Editing a minibinder against orotate phosphoribosyltransferase

The target is orotate phosphoribosyltransferase: MEHAKKIAAILLEKQAVTLNIDAPYTYASGIRSPIYCDNRRLIFYPDARRTISAAFCEEVKPFAPDVIAGTATSAISWAAWVADAFDKPMVYIRKAAKGYGKQQLIEGGSIEGKTVVVLEDLVSTGGSSLNAVQACQDAGARVLAMIAIFTYQFAEVMPKFVDANCQFGFLCNFSTLIEVAEERRLFAPEKLAIAREWNRDPQNWGPSHGFPNEAK

The starting minibinder is: MEELRRLADRSHPRFRQPIENFMQAYEAIGDPERVARFLAQSPYASLYPEDFRRFLAAVERLARE

Computed backbone of the complex, before any changes:
Amino acid sequence: MEHAKKIAAILLEKQAVTLNIDAPYTYASGIRSPIYCDNRRLIFYPDARRTISAAFCEEVKPFAPDVIAGTATSAISWAAWVADAFDKPMVYIRKAAKGYGKQQLIEGGSIEGKTVVVLEDLVSTGGSSLNAVQACQDAGARVLAMIAIFTYQFAEVMPKFVDANCQFGFLCNFSTLIEVAEERRLFAPEKLAIAREWNRDPQNWGPSHGFPNEAK
Amino acid sequence: MEELRRLADRSHPRFRQPIENFMQAYEAIGDPERVARFLAQSPYASLYPEDFRRFLAAVERLARE
């Protein structure tokens, strides 16, 4: 809430989120985008770490979970700091598809019969994030929420989390990030308008601007 | 949608985000009443029950339009 603009400023200042209209990024899905997010740098900066960890704690506290979980690898540290602040158990969730027949993705301890909040660094379309939610559910947990540092907040994300019976939260979203970038005059208004077009229609933005989507 | 905007502006600051998140996702929501009732299960709805009751009523009206 109040922290969203502080988080946005950190993401821009530490270059965890960057814009490039002229040479857009290509996501793993093949979608072209003028915006890129890599939150892995944030743990290097104690000031960013403190602000982000405090914001996570504010968002987690109302859920009162039994366990704090983090998605591997980027959210392990955030889960550790939040779990320590609440004096709660911590686990982390490995990516699926490591090998044949392996179904145990939860590291740390058993979450069976427990309530969990999962921390994530970024929710884009929600696919990989919801795999982490599913892994916790398969292990017998009730996942109360997933809370990300940042989300593009594409319209389809909330319904996907509703269908998975998991609340969806975030510390900062695309619109707040762009608002702060505008307030600080980090980009020309024309470039920010183009980024907003992308956010409204990410599948068609690339082709419409002469950047064909790439095959997966 | 104007009714939901006014409700968000008048709601407790910690309850505004659920309303704004719903509005942001509206075009992708196939069953807005089901989504709103699911959001009612969050701890923010329990903390601000009157604001959430008004939200659900506004969603019901919107779904009939």

Every structure and every change in binding described here is computed, not measured.

The first step makes the edit P43F in the starting design, the initial incumbent. P43, in binder helix 4, rests against the target's P62 and F63. Predicted affinity is lower, and the edit is dropped. The model cannot place this variant reliably, so there are no new contacts to read. A phenyl ring may be too large for a spot that compact proline fits.

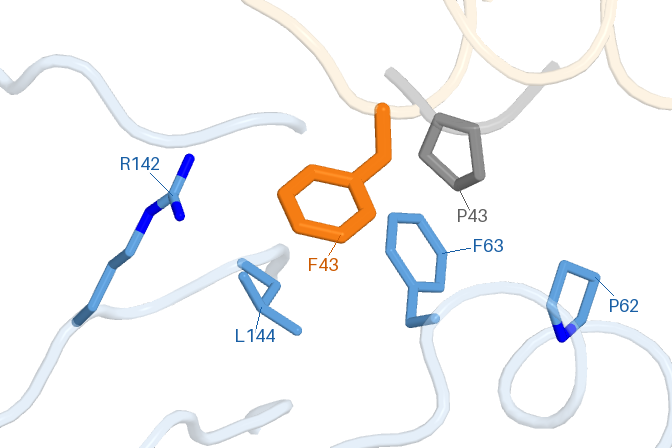
P43F near target P62, F63, R142 and L144, with the old side chain in gray, the new one in orange and target residues in blue. Only one of the repeated predictions is pictured each time, with dashes for its possible hydrogen bonds; some don't hold up in repeat predictions, and the text doesn't count them.

The next step tries P43V, replacing the same proline on target P62 and F63 with a small branched residue. Predicted affinity is about the same, and the incumbent stays. V43 makes no consistent contact, and binder Y44 loses its hydrogen bond to target E59, which suggests that neither that bond nor the proline's packing is essential.

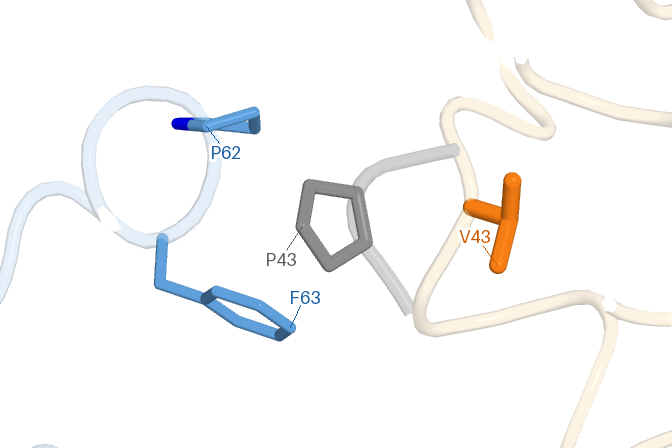
P43V beside target P62 and F63.

F38R and S42N come together. F38, in binder helix 3, lies against target V162, N165, C166 and Q167, with a backbone hydrogen bond to Q167, which the binder's loop residue S42 also touches. By the model, this variant is less likely to bind, and it is set aside. No dependable pose emerges. Trading a well-packed ring for a flexible, charged chain is a plausible cause, but the two edits cannot be separated.

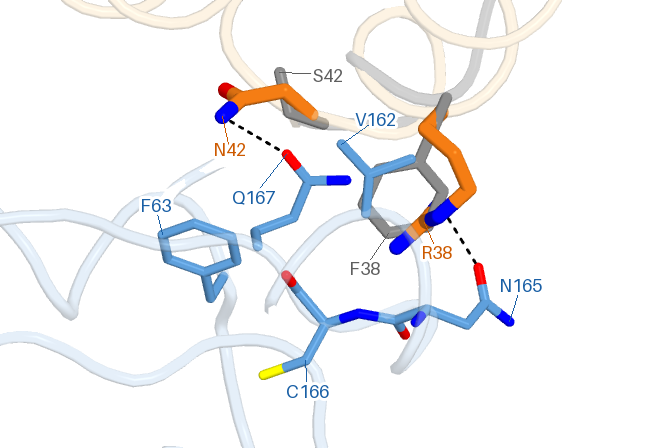
F38R and S42N with target F63, V162, N165, C166 and Q167.

P43Y returns to the proline that meets target P62 and F63. Predicted affinity is lower, so proline remains. The binder's placement is again uncertain. With two aromatic residues disfavored and valine tolerated, the likely limit here is size.

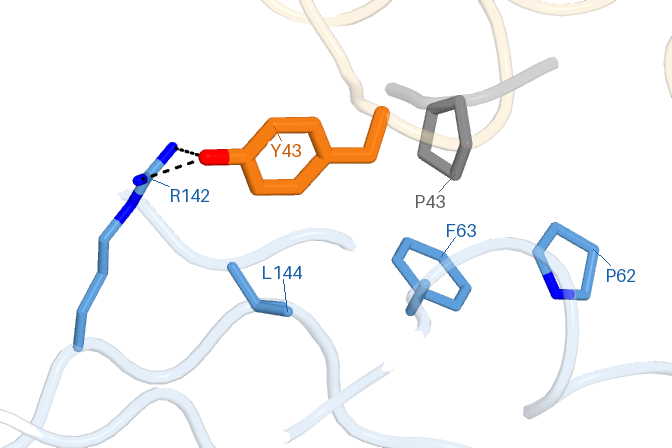
P43Y near target P62, F63, R142 and L144.

Q17R changes a glutamine in binder helix 2 that leans on target F170. Predicted affinity is higher, and this design becomes the incumbent. R17 keeps the F170 contact, packs against and hydrogen bonds to target T176, and forms a salt bridge with target E179. Elsewhere, binder F22 meets target M158 as binder A25 leaves it, binder Q24 hydrogen bonds to target N199, and binder I29 reaches target P159. Arginine probably suits the site because its long stem can lie on the ring while its positive tip reaches an acidic neighbor.

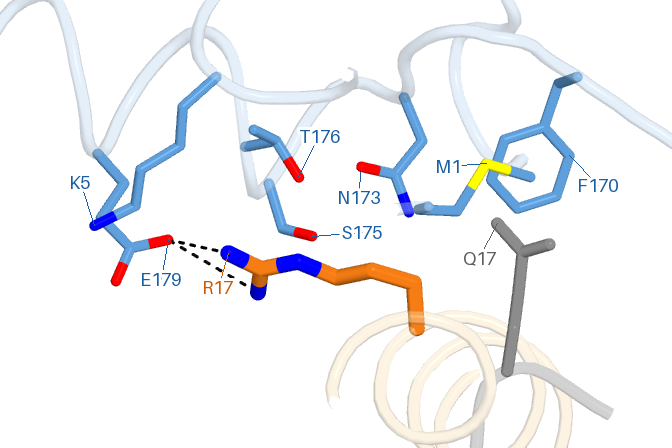
Q17R among target residues including F170, N173, T176 and E179.

A28V enlarges a helix 2 alanine that touches target A155. The result is a lower predicted affinity, and alanine is kept. V28 contacts target A155 and P159, and the binder shifts. Its R17 leaves target T176 for E59 and the F170 backbone, while its R14 loses a salt bridge to target E59. The added bulk may nudge the helix out of place, so an extra contact need not be a gain.

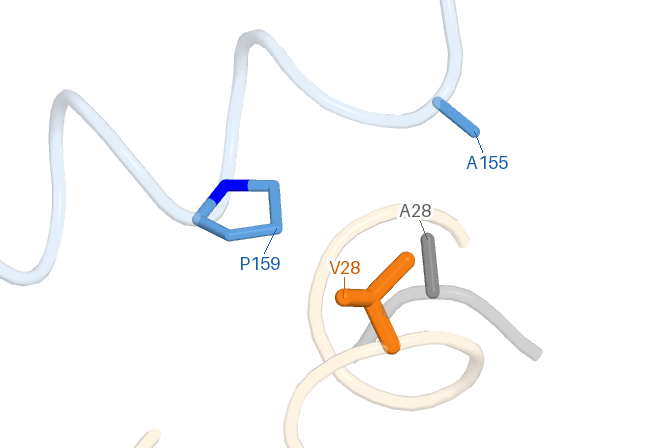
A28V beside target A155 and P159.

The following step pairs A25M with F38L. Binder A25 sits against target A155, and F38 covers the target patch of V162 and N165 through Q167. The model finds this design far less likely to bind, and both edits are discarded. It yields no trustworthy pose. Methionine may crowd helix 2, leucine may cover less than the flat ring does, or both.

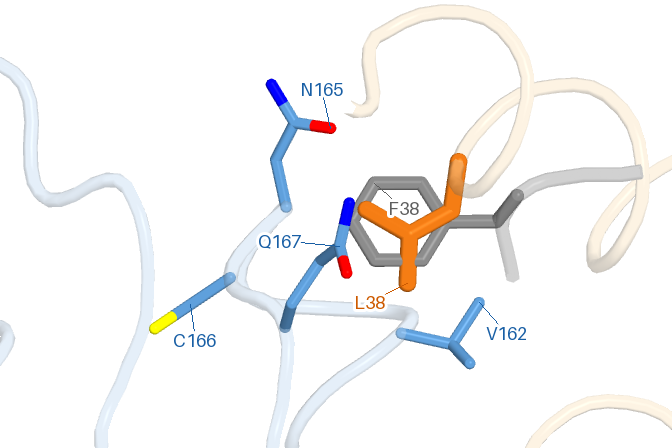
F38L with target V162, N165, C166 and Q167.

Q24I and L47F are tried together. Binder Q24 hydrogen bonds to target N199 and the backbone of target Q153, while L47, in binder helix 4, touches target P62. Predicted affinity is far lower, leaving the incumbent in place. I24 rests on Q153 and F47 on P62, but the binder moves, and its R17 loses target T176 and E179. Isoleucine's side chain cannot make glutamine's hydrogen bonds, although the larger ring at 47 could equally be behind the loss.

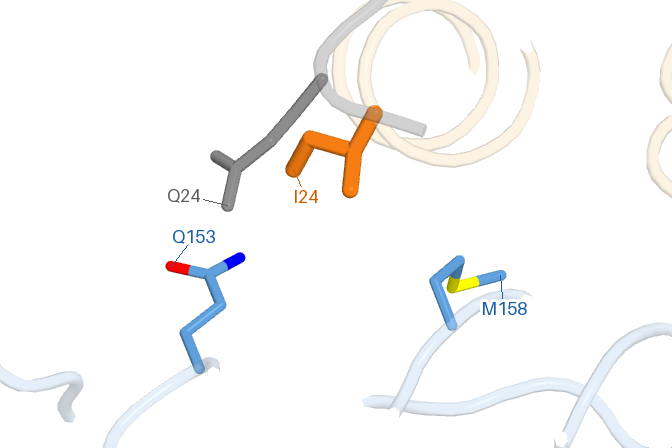
Q24I near target Q153 and M158, with the old binder laid onto the new pose.

P18A replaces a helix 2 proline that only grazes target M158. Predicted affinity is essentially unchanged, and the edit is not kept. A18 has no lasting contact with the target. Binder R17 gives up target T176 and E179 and pairs with target E59, while binder Q24 gains packing on target A155 and M158. The arginine apparently has more than one workable acidic partner.

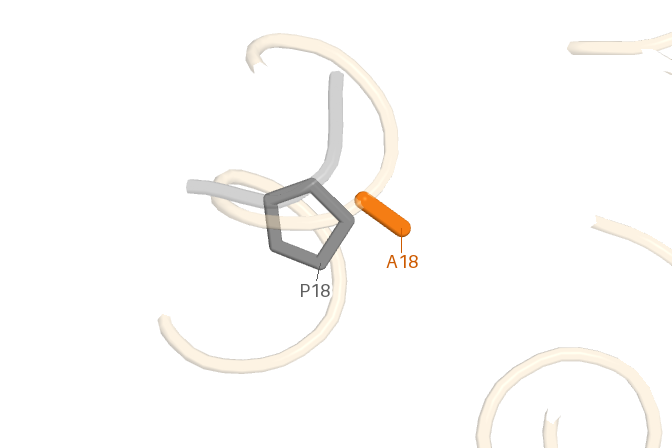
P18A, with the old binder laid onto the new pose and no target residue close enough to draw.

N21Q lengthens a helix 2 asparagine that hydrogen bonds to target Q153 and N173 and lies against Q153 and F170. This design is more likely to bind, by the model, and takes over as incumbent. In a shifted pose, Q21 contacts target M158 and hydrogen bonds to the backbone of target F168. Binder Q24 also reaches M158, and binder R17 exchanges target T176 for E59 and the F170 backbone, as binder R14 loses E59. A similar arginine rearrangement accompanies A28V, so the likelier source of the gain is the longer side chain's fit around M158.

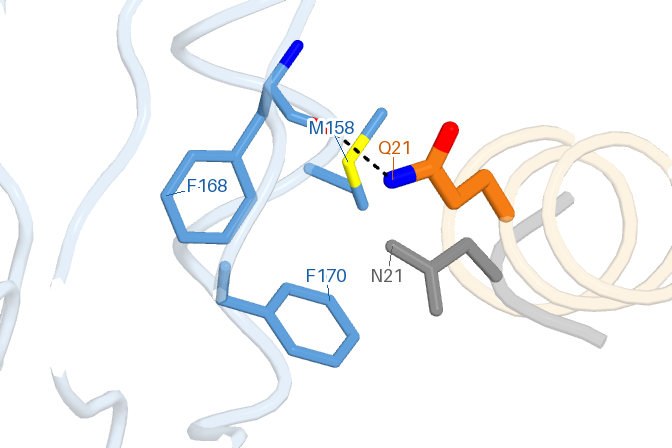
N21Q with target M158, F168 and F170, the old binder overlaid on the new pose.

P18Q and A28G share a step. In the incumbent, P18 has no stable target contact and A28 presses on target P159. Predicted affinity comes out higher, and both edits are carried forward. Q18 just brushes target Q167, G28 hardly meets P159, and binder Y44 gains a contact with target P62. Less bulk at 28 may let the helix settle, which would fit the valine result, but neither edit can take the credit alone.

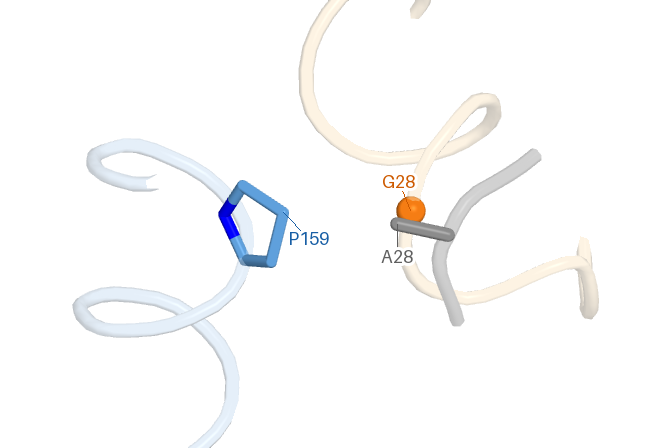
A28G beside target P159.

Next come Q21L and L39F. Binder Q21 has its contact with target M158 and its bond to the F168 backbone, while L39, in binder helix 3, skims target Q167. The pair gives a higher predicted affinity and a new incumbent. L21 stays on M158 without the hydrogen bond, F39 lightly touches target M158 and Q167, and binder L47 gains packing on target P62. The bond thus looks dispensable. Nonpolar cover for the methionine may be what helps, though each edit's share is unknown.

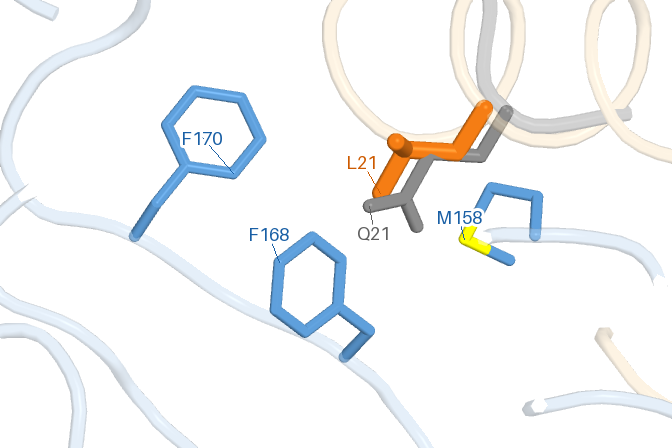
Q21L with target M158, F168 and F170.

Q18H alters the binder glutamine that brushes target Q167. By the model, binding is less likely, so glutamine stays. H18 holds no regular contact, and binder Y44 loses its packing on target F63. These small changes do not clearly explain the result.

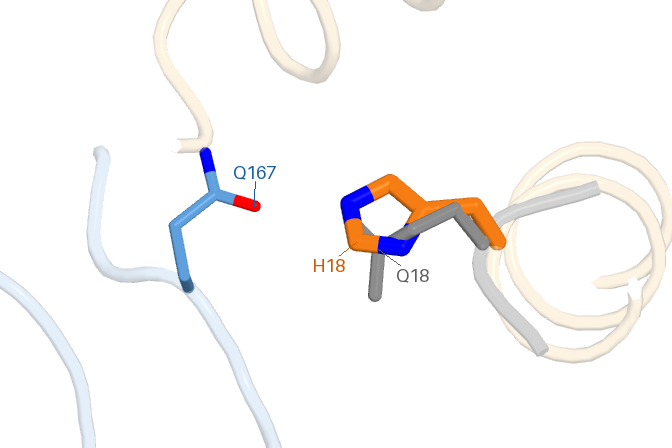
Q18H near target Q167.

Q18E puts a negative charge at that same glancing contact with target Q167. Predicted affinity holds about level, and the incumbent is retained. E18 touches Q167 just as lightly, suggesting that the charge matters little here.

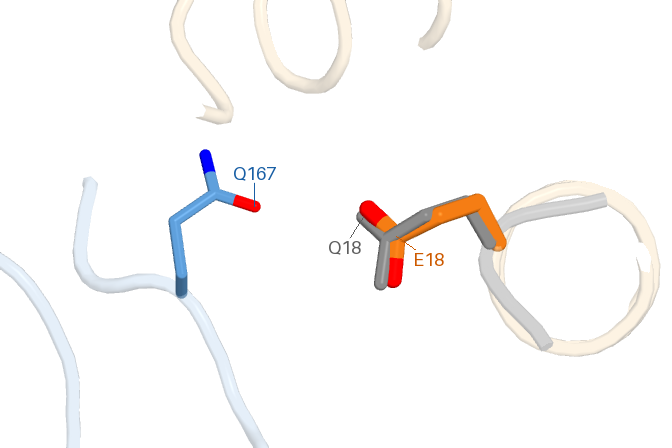
Q18E near target Q167.

F38I is combined with L47Y. Binder F38 now lies across target F161, V162, N165, C166 and Q167, keeping its backbone hydrogen bond, and binder L47 sits on target P62. Predicted affinity is far lower, and neither edit survives. The model settles on no reliable pose. Every replacement of F38 accompanies a loss, which points to the ring, although each comes with a second edit. Likewise, both aromatic edits at 47 occur in pairs that fare badly.

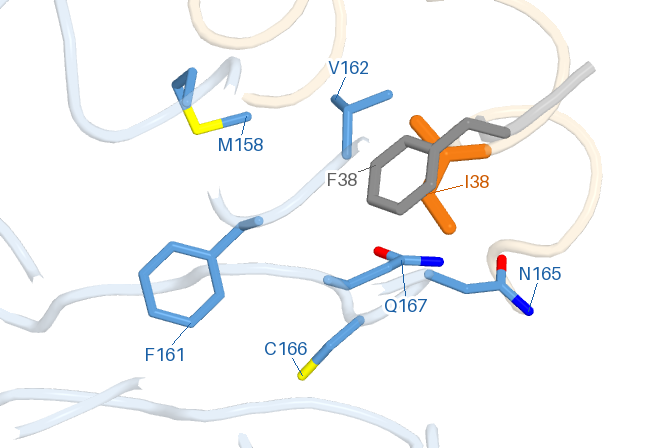
F38I with target M158, F161, V162, N165, C166 and Q167.

The best design carries Q17R, P18Q, N21L (by way of glutamine), A28G and L39F. Its predicted affinity is far higher than that of the start, and its interface is modelled with confidence.

Its sequence is: MEELRRLADRSHPRFRRQIELFMQAYEGIGDPERVARFFAQSPYASLYPEDFRRFLAAVERLARE

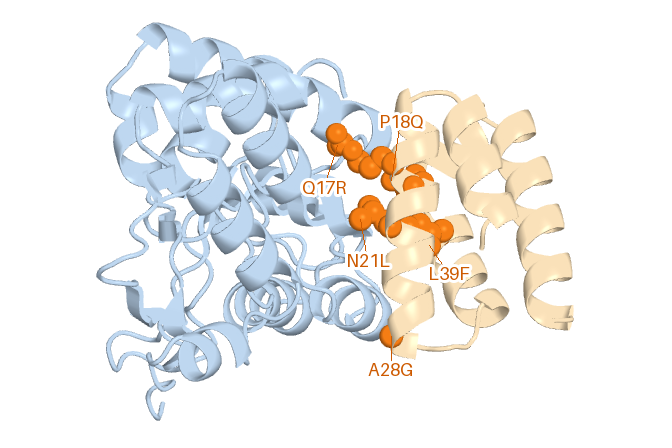
The whole final complex, with the target in pale blue, the binder in pale orange and side chains that differ from the start as orange spheres.

The predictions favor a binder that covers this target's nonpolar patches and pairs with the acids around them. On binder helix 2, that means arginine at 17, lying on target F170 and bridging to target E59, with R14 pairing with target E58 and E59. Binder L21, Q24 and A25 gather on target M158, and binder I29 covers target P159 and V162. Position 21 appears to need a side chain that packs well on the methionine, with or without a hydrogen bond, and position 28 a very small one.

On helix 3, the predictions favor keeping F38 as the apparent anchor, flanked by R34 in a salt bridge with target D163 and Q41 hydrogen bonding to target N165. On helix 4, P43, Y44 and L47 cover the target's P62 and F63 patch. The modelled results argue against aromatic residues at binder position 43, valine at 28 and histidine at 18. Less certainly, since these edits come in pairs, they also argue against replacing F38, enlarging A25 or L47, and putting isoleucine at 24.